Side-chain requirements for a nanobody against glycine cleavage system H protein

The site addressed on glycine cleavage system H protein mixes acidic side chains with small hydrophobic patches and a lysine. A binder must cover the nonpolar surface while leaving the charged groups either paired or in contact with water. All structures and binding effects described here are predicted by computation and are not experimental findings.

The target sequence is: MARVNLFFSKDHEWLRVEGDIAVVGITDYAQHELGDVVYVDLPPVGKELKKGDSGANIESVKAVSDVYAPVSGKIVEVNQNLSNTPVLINQEPFAAGWIFKISMTQTSELQELMDEKKYDEYLKGIAGE

The starting nanobody, 123 residues long, is: QVQLVESGGGLVQAGGSLRLSCAASGSIISGNAMGWYRQAPGKERELVAAITPRDITLYADSVKGRFTISRDNAKNTVYLQMNSLKPEDTAVYYCNFYLDRGGRGIGLYNEYWGKGTPVTVSS

Computed backbone of the complex, before any changes:
Amino acid sequence: MARVNLFFSKDHEWLRVEGDIAVVGITDYAQHELGDVVYVDLPPVGKELKKGDSGANIESVKAVSDVYAPVSGKIVEVNQNLSNTPVLINQEPFAAGWIFKISMTQTSELQELMDEKKYDEYLKGIAGE
Amino acid sequence: QVQLVESGGGLVQAGGSLRLSCAASGSIISGNAMGWYRQAPGKERELVAAITPRDITLYADSVKGRFTISRDNAKNTVYLQMNSLKPEDTAVYYCNFYLDRGGRGIGLYNEYWGKGTPVTVSS
Repeated sequence: MARVNLFFSKDHEWLRVEGDIAVVGITDYAQHELGDVVYVDLPPVGKELKKGDSGANIESVKAVSDVYAPVSGKIVEVNQNLSNTPVLINQEPFAAGWIFKISMTQTSELQELMDEKKYDEYLKGIAGE
Repeated sequence: QVQLVESGGGLVQAGGSLRLSCAASGSIISGNAMGWYRQAPGKERELVAAITPRDITLYADSVKGRFTISRDNAKNTVYLQMNSLKPEDTAVYYCNFYLDRGGRGIGLYNEYWGKGTPVTVSS
């Protein structure tokens, strides 16, 4: 079953397009590598980001990591459930574990992201070294 | 070169308490998440507790309410206070941390593990 509106960055963010809104989270690969998430520093609604800017910050049992904006735009919603239940990122990374939503200002930037097949190939390449 | 040395393990009866210590060389505890893992014979190593630089703690469900992780940055030491011990807590306990290299590039974490301290809880 193909997920035609789903894109991936090399930094292991996923992005799901819903009209001019992008829903952003981290991939199943990324949440496994990070380990259990214990804290999420969510961005304020209204914050403007350029592609590659830090949008959110995650603390896990292993590390503190940024979640980068895969596309430029304005934060329009954040997942407040992560304030009380950050492990949703581990349990449902593509569903309840979404982190923030961006109203995209440069939709052409989607062309620079990977689809699911390319991302799976990318993962195999970094695992193989 | 970073080294982790665990101490405080031993034999204890069920219901008893132990305090494990993990002394680290260098000033690494204040800037890194630190963890306690355990491995029982024939089982995989599992996370017991972790503490982050912001002092956010996480516990395995099996130890919540009984175990407490803490740290003393001045002594460069992480502690695991284990209360109400059960025979199923019997394992070798390991202190660890991962060295974070930024936030990009999965696999940039170096793993550092102590040699472990055995804990035996008799019934």

Residues are numbered sequentially along each chain, without an antibody numbering scheme. The starting nanobody lays CDR2 across target D36, V38, Y39, E59 and V61, while CDR3 reaches target D11, E33, K62, A63 and Y68. Each step makes one substitution in the binder and compares it with the baseline, the best design so far.

The first step, A33->Y in CDR1, scores below the starting design. The alanine only grazes target S60, V61 and K62, and with tyrosine no reliable binding pose emerges. The space there is probably too tight for a phenol ring.

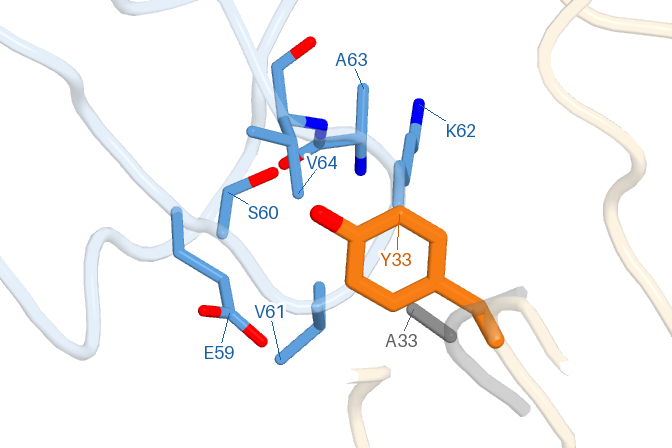
Binder A33->Y beside target E59 to V64, with the old side chain gray, the new one orange and target residues blue. Throughout, dashed lines are the polar contacts of just the one model drawn; the description keeps to bonds found in a majority of the models.

With L58->R in CDR2, the modelled interface improves. Arginine keeps the leucine's contacts with target V38 and V61 but gives up D36, and binder Y109 gains contact with target K62. A polar-tipped side chain may suit this border between valines and an acid, although no new salt bridge appears. R58 enters the baseline.

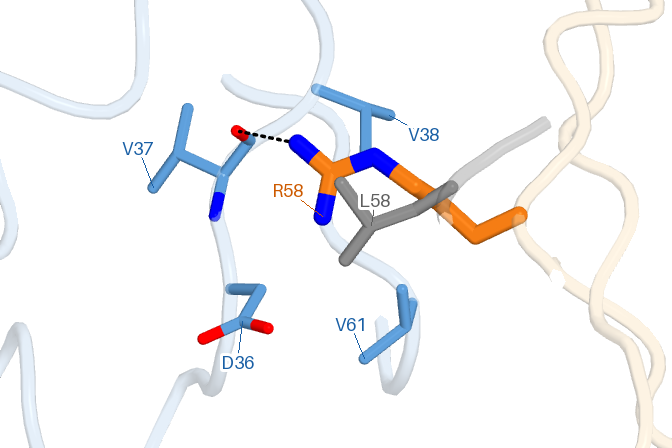
Binder L58->R with target D36, V37, V38 and V61.

T52->I, also in CDR2, scores below this baseline. Threonine hydrogen-bonds to target E59, whereas isoleucine can only rest against E59 and V38. Binder R58 gains contact with target D36, and binder P53 loses target V64. The added nonpolar contact apparently does not repay taking a partner from the carboxylate.

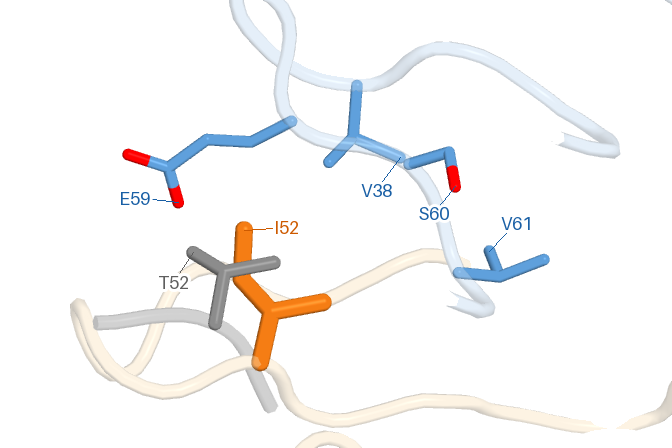
Binder T52->I with target V38, E59, S60 and V61.

R58->N leaves the modelled interface about level. Asparagine covers target V38 and V61 as arginine does, suggesting that positive charge contributes little here at this stage. The baseline retains R58.

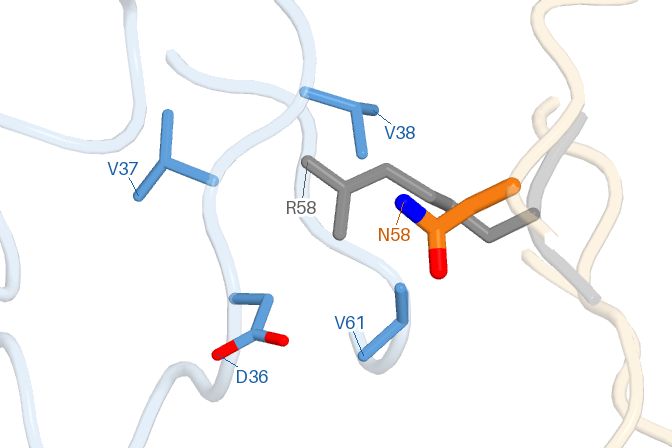
Binder R58->N with target D36, V37, V38 and V61.

R58->H likewise scores on a par with the baseline and is not adopted. Histidine touches the same two target valines, while binder Y109 loses target K62. That contact therefore seems insufficient to explain the earlier gain over leucine, and polarity at position 58 is the more consistent reading.

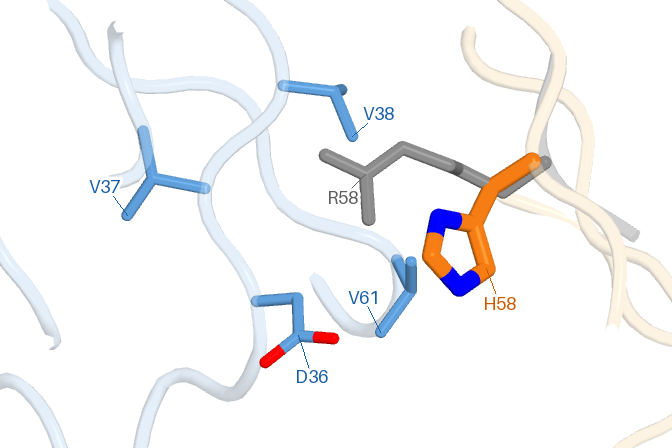
Binder R58->H with target D36, V37, V38 and V61.

After R54->W in CDR2, the modelled interface deteriorates sharply. Arginine lies against target Y39 and E59 and forms salt bridges with D41 and E59. The tryptophan variant has no dependable pose, so the loss of those bridges cannot be separated from difficulty in fitting the bulky indole.

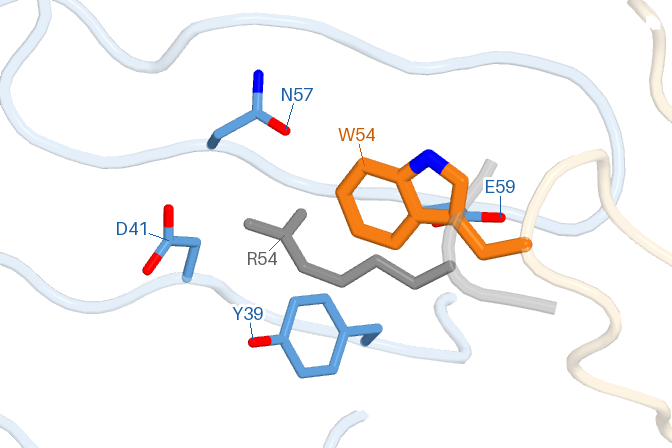
Binder R54->W with target Y39, D41, N57 and E59.

The neighbouring substitution P53->W scores below the baseline. Proline contacts target V64, and tryptophan reaches both A63 and V64, but binder I106 loses target S65. Wider local coverage may come at the cost of the proline's restraint on CDR2.

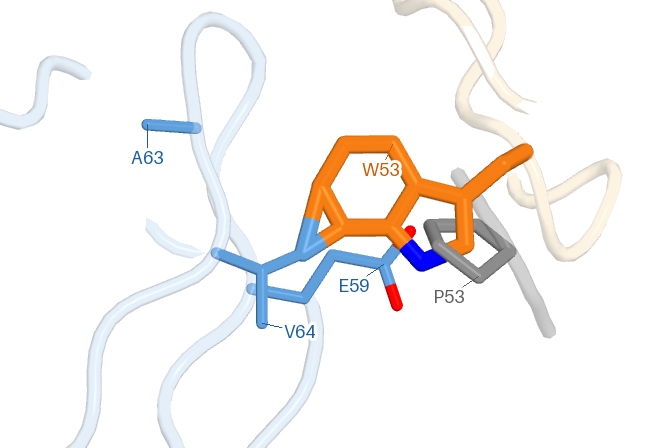
Binder P53->W with target E59, A63 and V64.

R54->E scores far below the baseline. A carboxylate replaces the group that pairs with target D41 and E59, and the complex can no longer be placed with confidence. Repulsion among the acids is a likely cause.

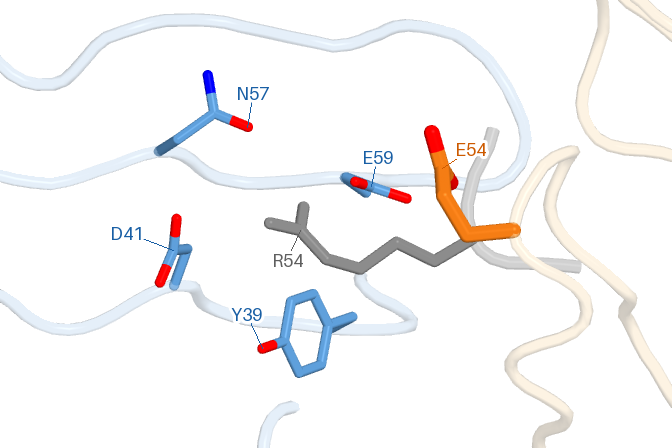
Binder R54->E with target Y39, D41, N57 and E59.

When I28->T is made in CDR1, the modelled interface improves. Neither residue touches the target consistently, and the contact changes lie elsewhere. Binder R54 leaves target Y39 and D41, gaining a hydrogen bond to N57 and a backbone hydrogen bond to E59. Binder P53 adds target A63, while binder I106 loses target S65. The effect appears indirect, and the contacts do not reveal how it arises. T28 joins R58 in the baseline.

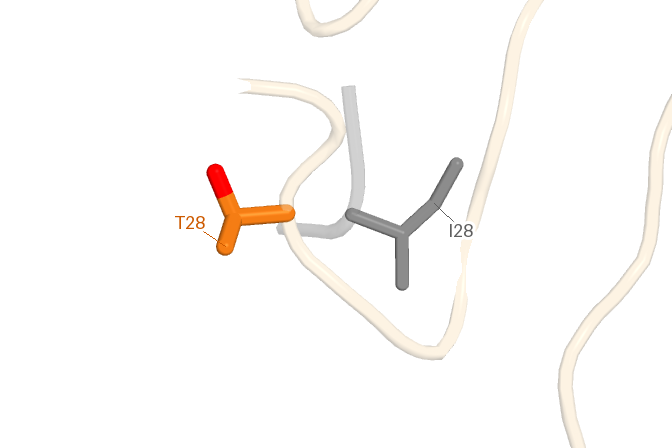
Binder I28->T, with the old binder laid onto the new pose and no target residue close enough to be drawn.

T52->L makes the modelled interface deteriorate severely. Threonine touches target V38 and E59 and hydrogen-bonds to the latter, while leucine yields no credible pose. Like isoleucine, it is larger and lacks a hydroxyl, so size, lost hydrogen bonding or both may be responsible.

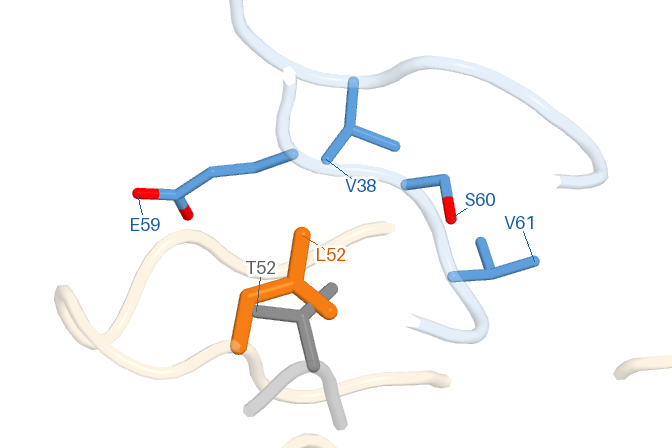
Binder T52->L with target V38, E59, S60 and V61.

In CDR3, R104->L scores below the baseline. Arginine lies on target D11 and Y68, forms a salt bridge with D11 and hydrogen-bonds to the backbone of G52. Leucine merely brushes target K10 and D11, and the nanobody shifts. Binder R54 returns to target Y39 and D41 at the expense of its hydrogen bonds to N57 and E59, and target A63 passes from binder P53 to Y109. The guanidinium group appears to help fix the orientation of the whole binder.

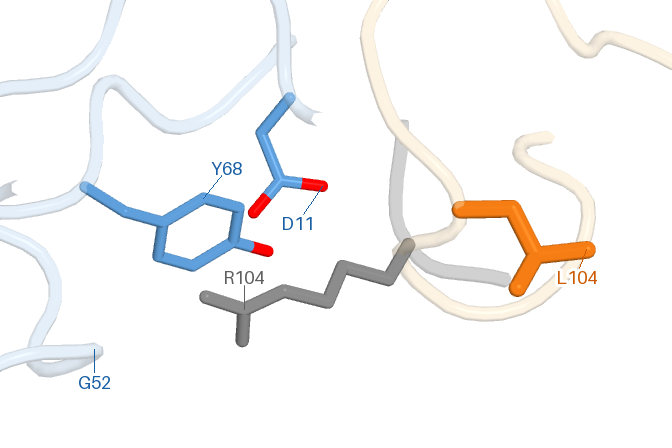
Binder R104->L with target D11, G52 and Y68.

R54->P scores far below the baseline. Arginine now contacts target E59 and V64, with a hydrogen bond to N57 and a backbone hydrogen bond to E59. The proline variant finds no convincing pose. Proline has no amide hydrogen to donate and restricts backbone geometry, either of which could disrupt this arrangement.

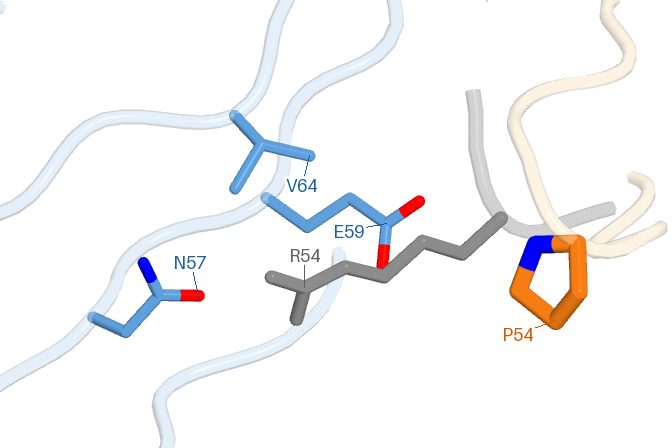
Binder R54->P, with the variant laid onto the earlier design's pose beside target N57, E59 and V64.

With P53->S, the modelled interface deteriorates. Serine exchanges the proline's contacts with target A63 and V64 for hydrogen bonds to E59, one involving backbone. These bonds seem not to offset the lost packing and rigidity. Since tryptophan also scores lower, the compact proline ring may be what suits this position.

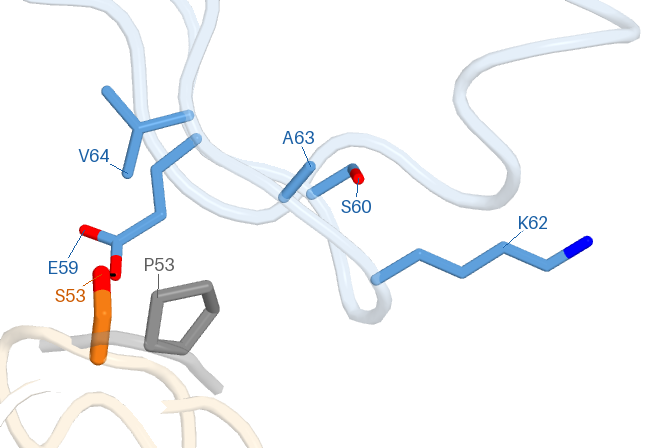
Binder P53->S with target E59, S60, K62, A63 and V64.

R54->Y produces no appreciable change in the modelled interface. Tyrosine loses the hydrogen bond to target N57 but keeps the backbone bond to E59 and the contacts with E59 and V64. Binder R58 also gains a salt bridge with target D36. On this baseline, position 54 thus accepts a neutral aromatic residue, and the backbone bond may matter more than the charge. R54 stays in place.

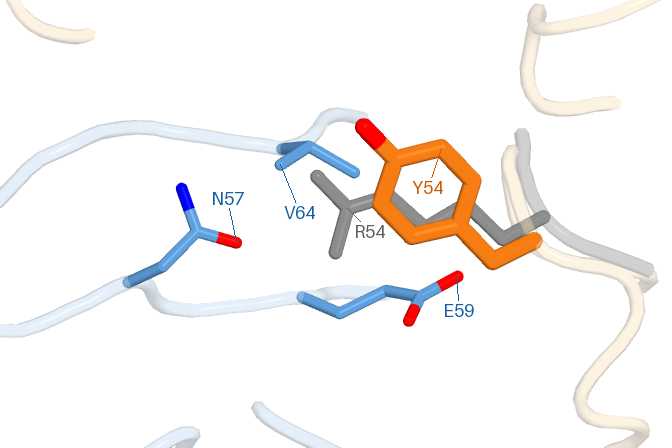
Binder R54->Y with target N57, E59 and V64.

Y109->D in CDR3 causes a large deterioration of the modelled interface. Tyrosine hydrogen-bonds to the backbone of target E33 and rests on K62, whereas aspartate makes no stable contact. The pose moves: binder G103 gains a backbone hydrogen bond to target Y68, binder P53 loses target A63, and binder R54 trades its hydrogen bonds to target N57 and E59 for contact with Y39. Aspartate is probably too short to span the site and may be repelled by nearby target acids.

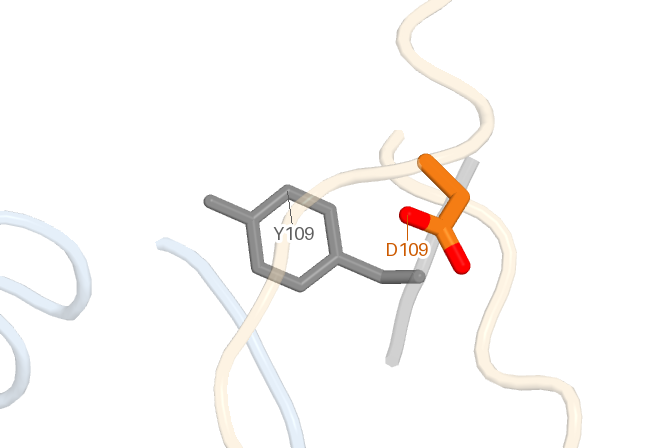
Binder Y109->D, with the old binder laid onto the new pose and no target residue close enough to be drawn.

I56->R in CDR2 scores above the baseline. Arginine preserves the isoleucine's contacts with target V38 and Y39 and adds a salt bridge with E59. Binder R58 also settles against target D36 and forms a salt bridge with it. The long aliphatic stem plausibly maintains the packing while the charged tip reaches the acid. R56 is carried forward.

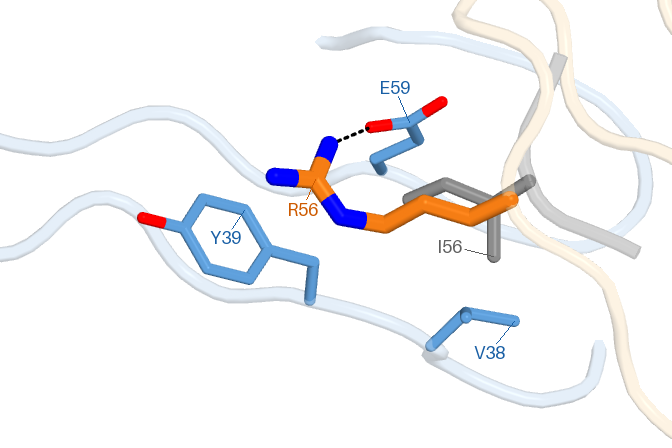
Binder I56->R with target V38, Y39 and E59.

The best design overall combines I28->T, I56->R and L58->R. It scores far above the starting nanobody, and its interface is predicted with confidence.

Its sequence is: QVQLVESGGGLVQAGGSLRLSCAASGSTISGNAMGWYRQAPGKERELVAAITPRDRTRYADSVKGRFTISRDNAKNTVYLQMNSLKPEDTAVYYCNFYLDRGGRGIGLYNEYWGKGTPVTVSS

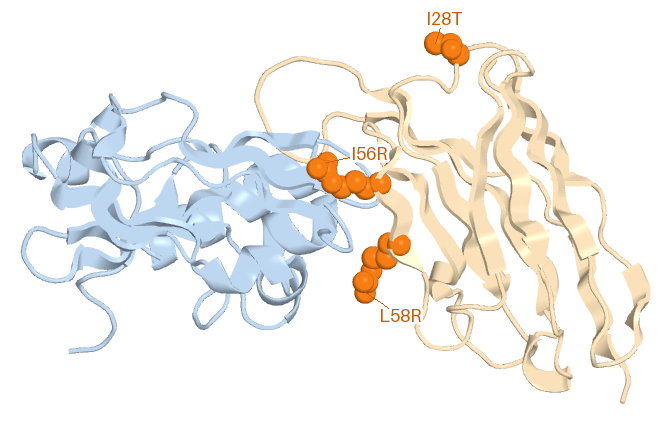
The whole final complex, with the target pale blue, the binder pale orange and side chains that differ from the start shown as orange spheres.

The predictions favor a binder that pairs the target's acids while covering the nonpolar surface beside them. In CDR2, target E59 is the focus, receiving a hydrogen bond from the small hydroxyl side chain of T52, a backbone bond from position 54 and a salt bridge from R56. Position 54 accommodates arginine or tyrosine, and proline is preferred at 53, against target A63 and V64. Position 58 favors a polar residue that can still cover target V38 and V61, with arginine also able to reach D36. In CDR3, the models favor arginine at 104 for target D11 and tyrosine at 109 between target E33 and K62, while binder I106 contacts target H12, A30, E33 and L34. In CDR1, they favor a small residue at 33 and, away from the interface, threonine over isoleucine at 28.

The computed results argue against acids at binder positions 54 and 109, larger aliphatic residues at 52, leucine at 104 and tyrosine at 33. They also disfavor tryptophan at 53 or 54, serine at 53 and proline at 54.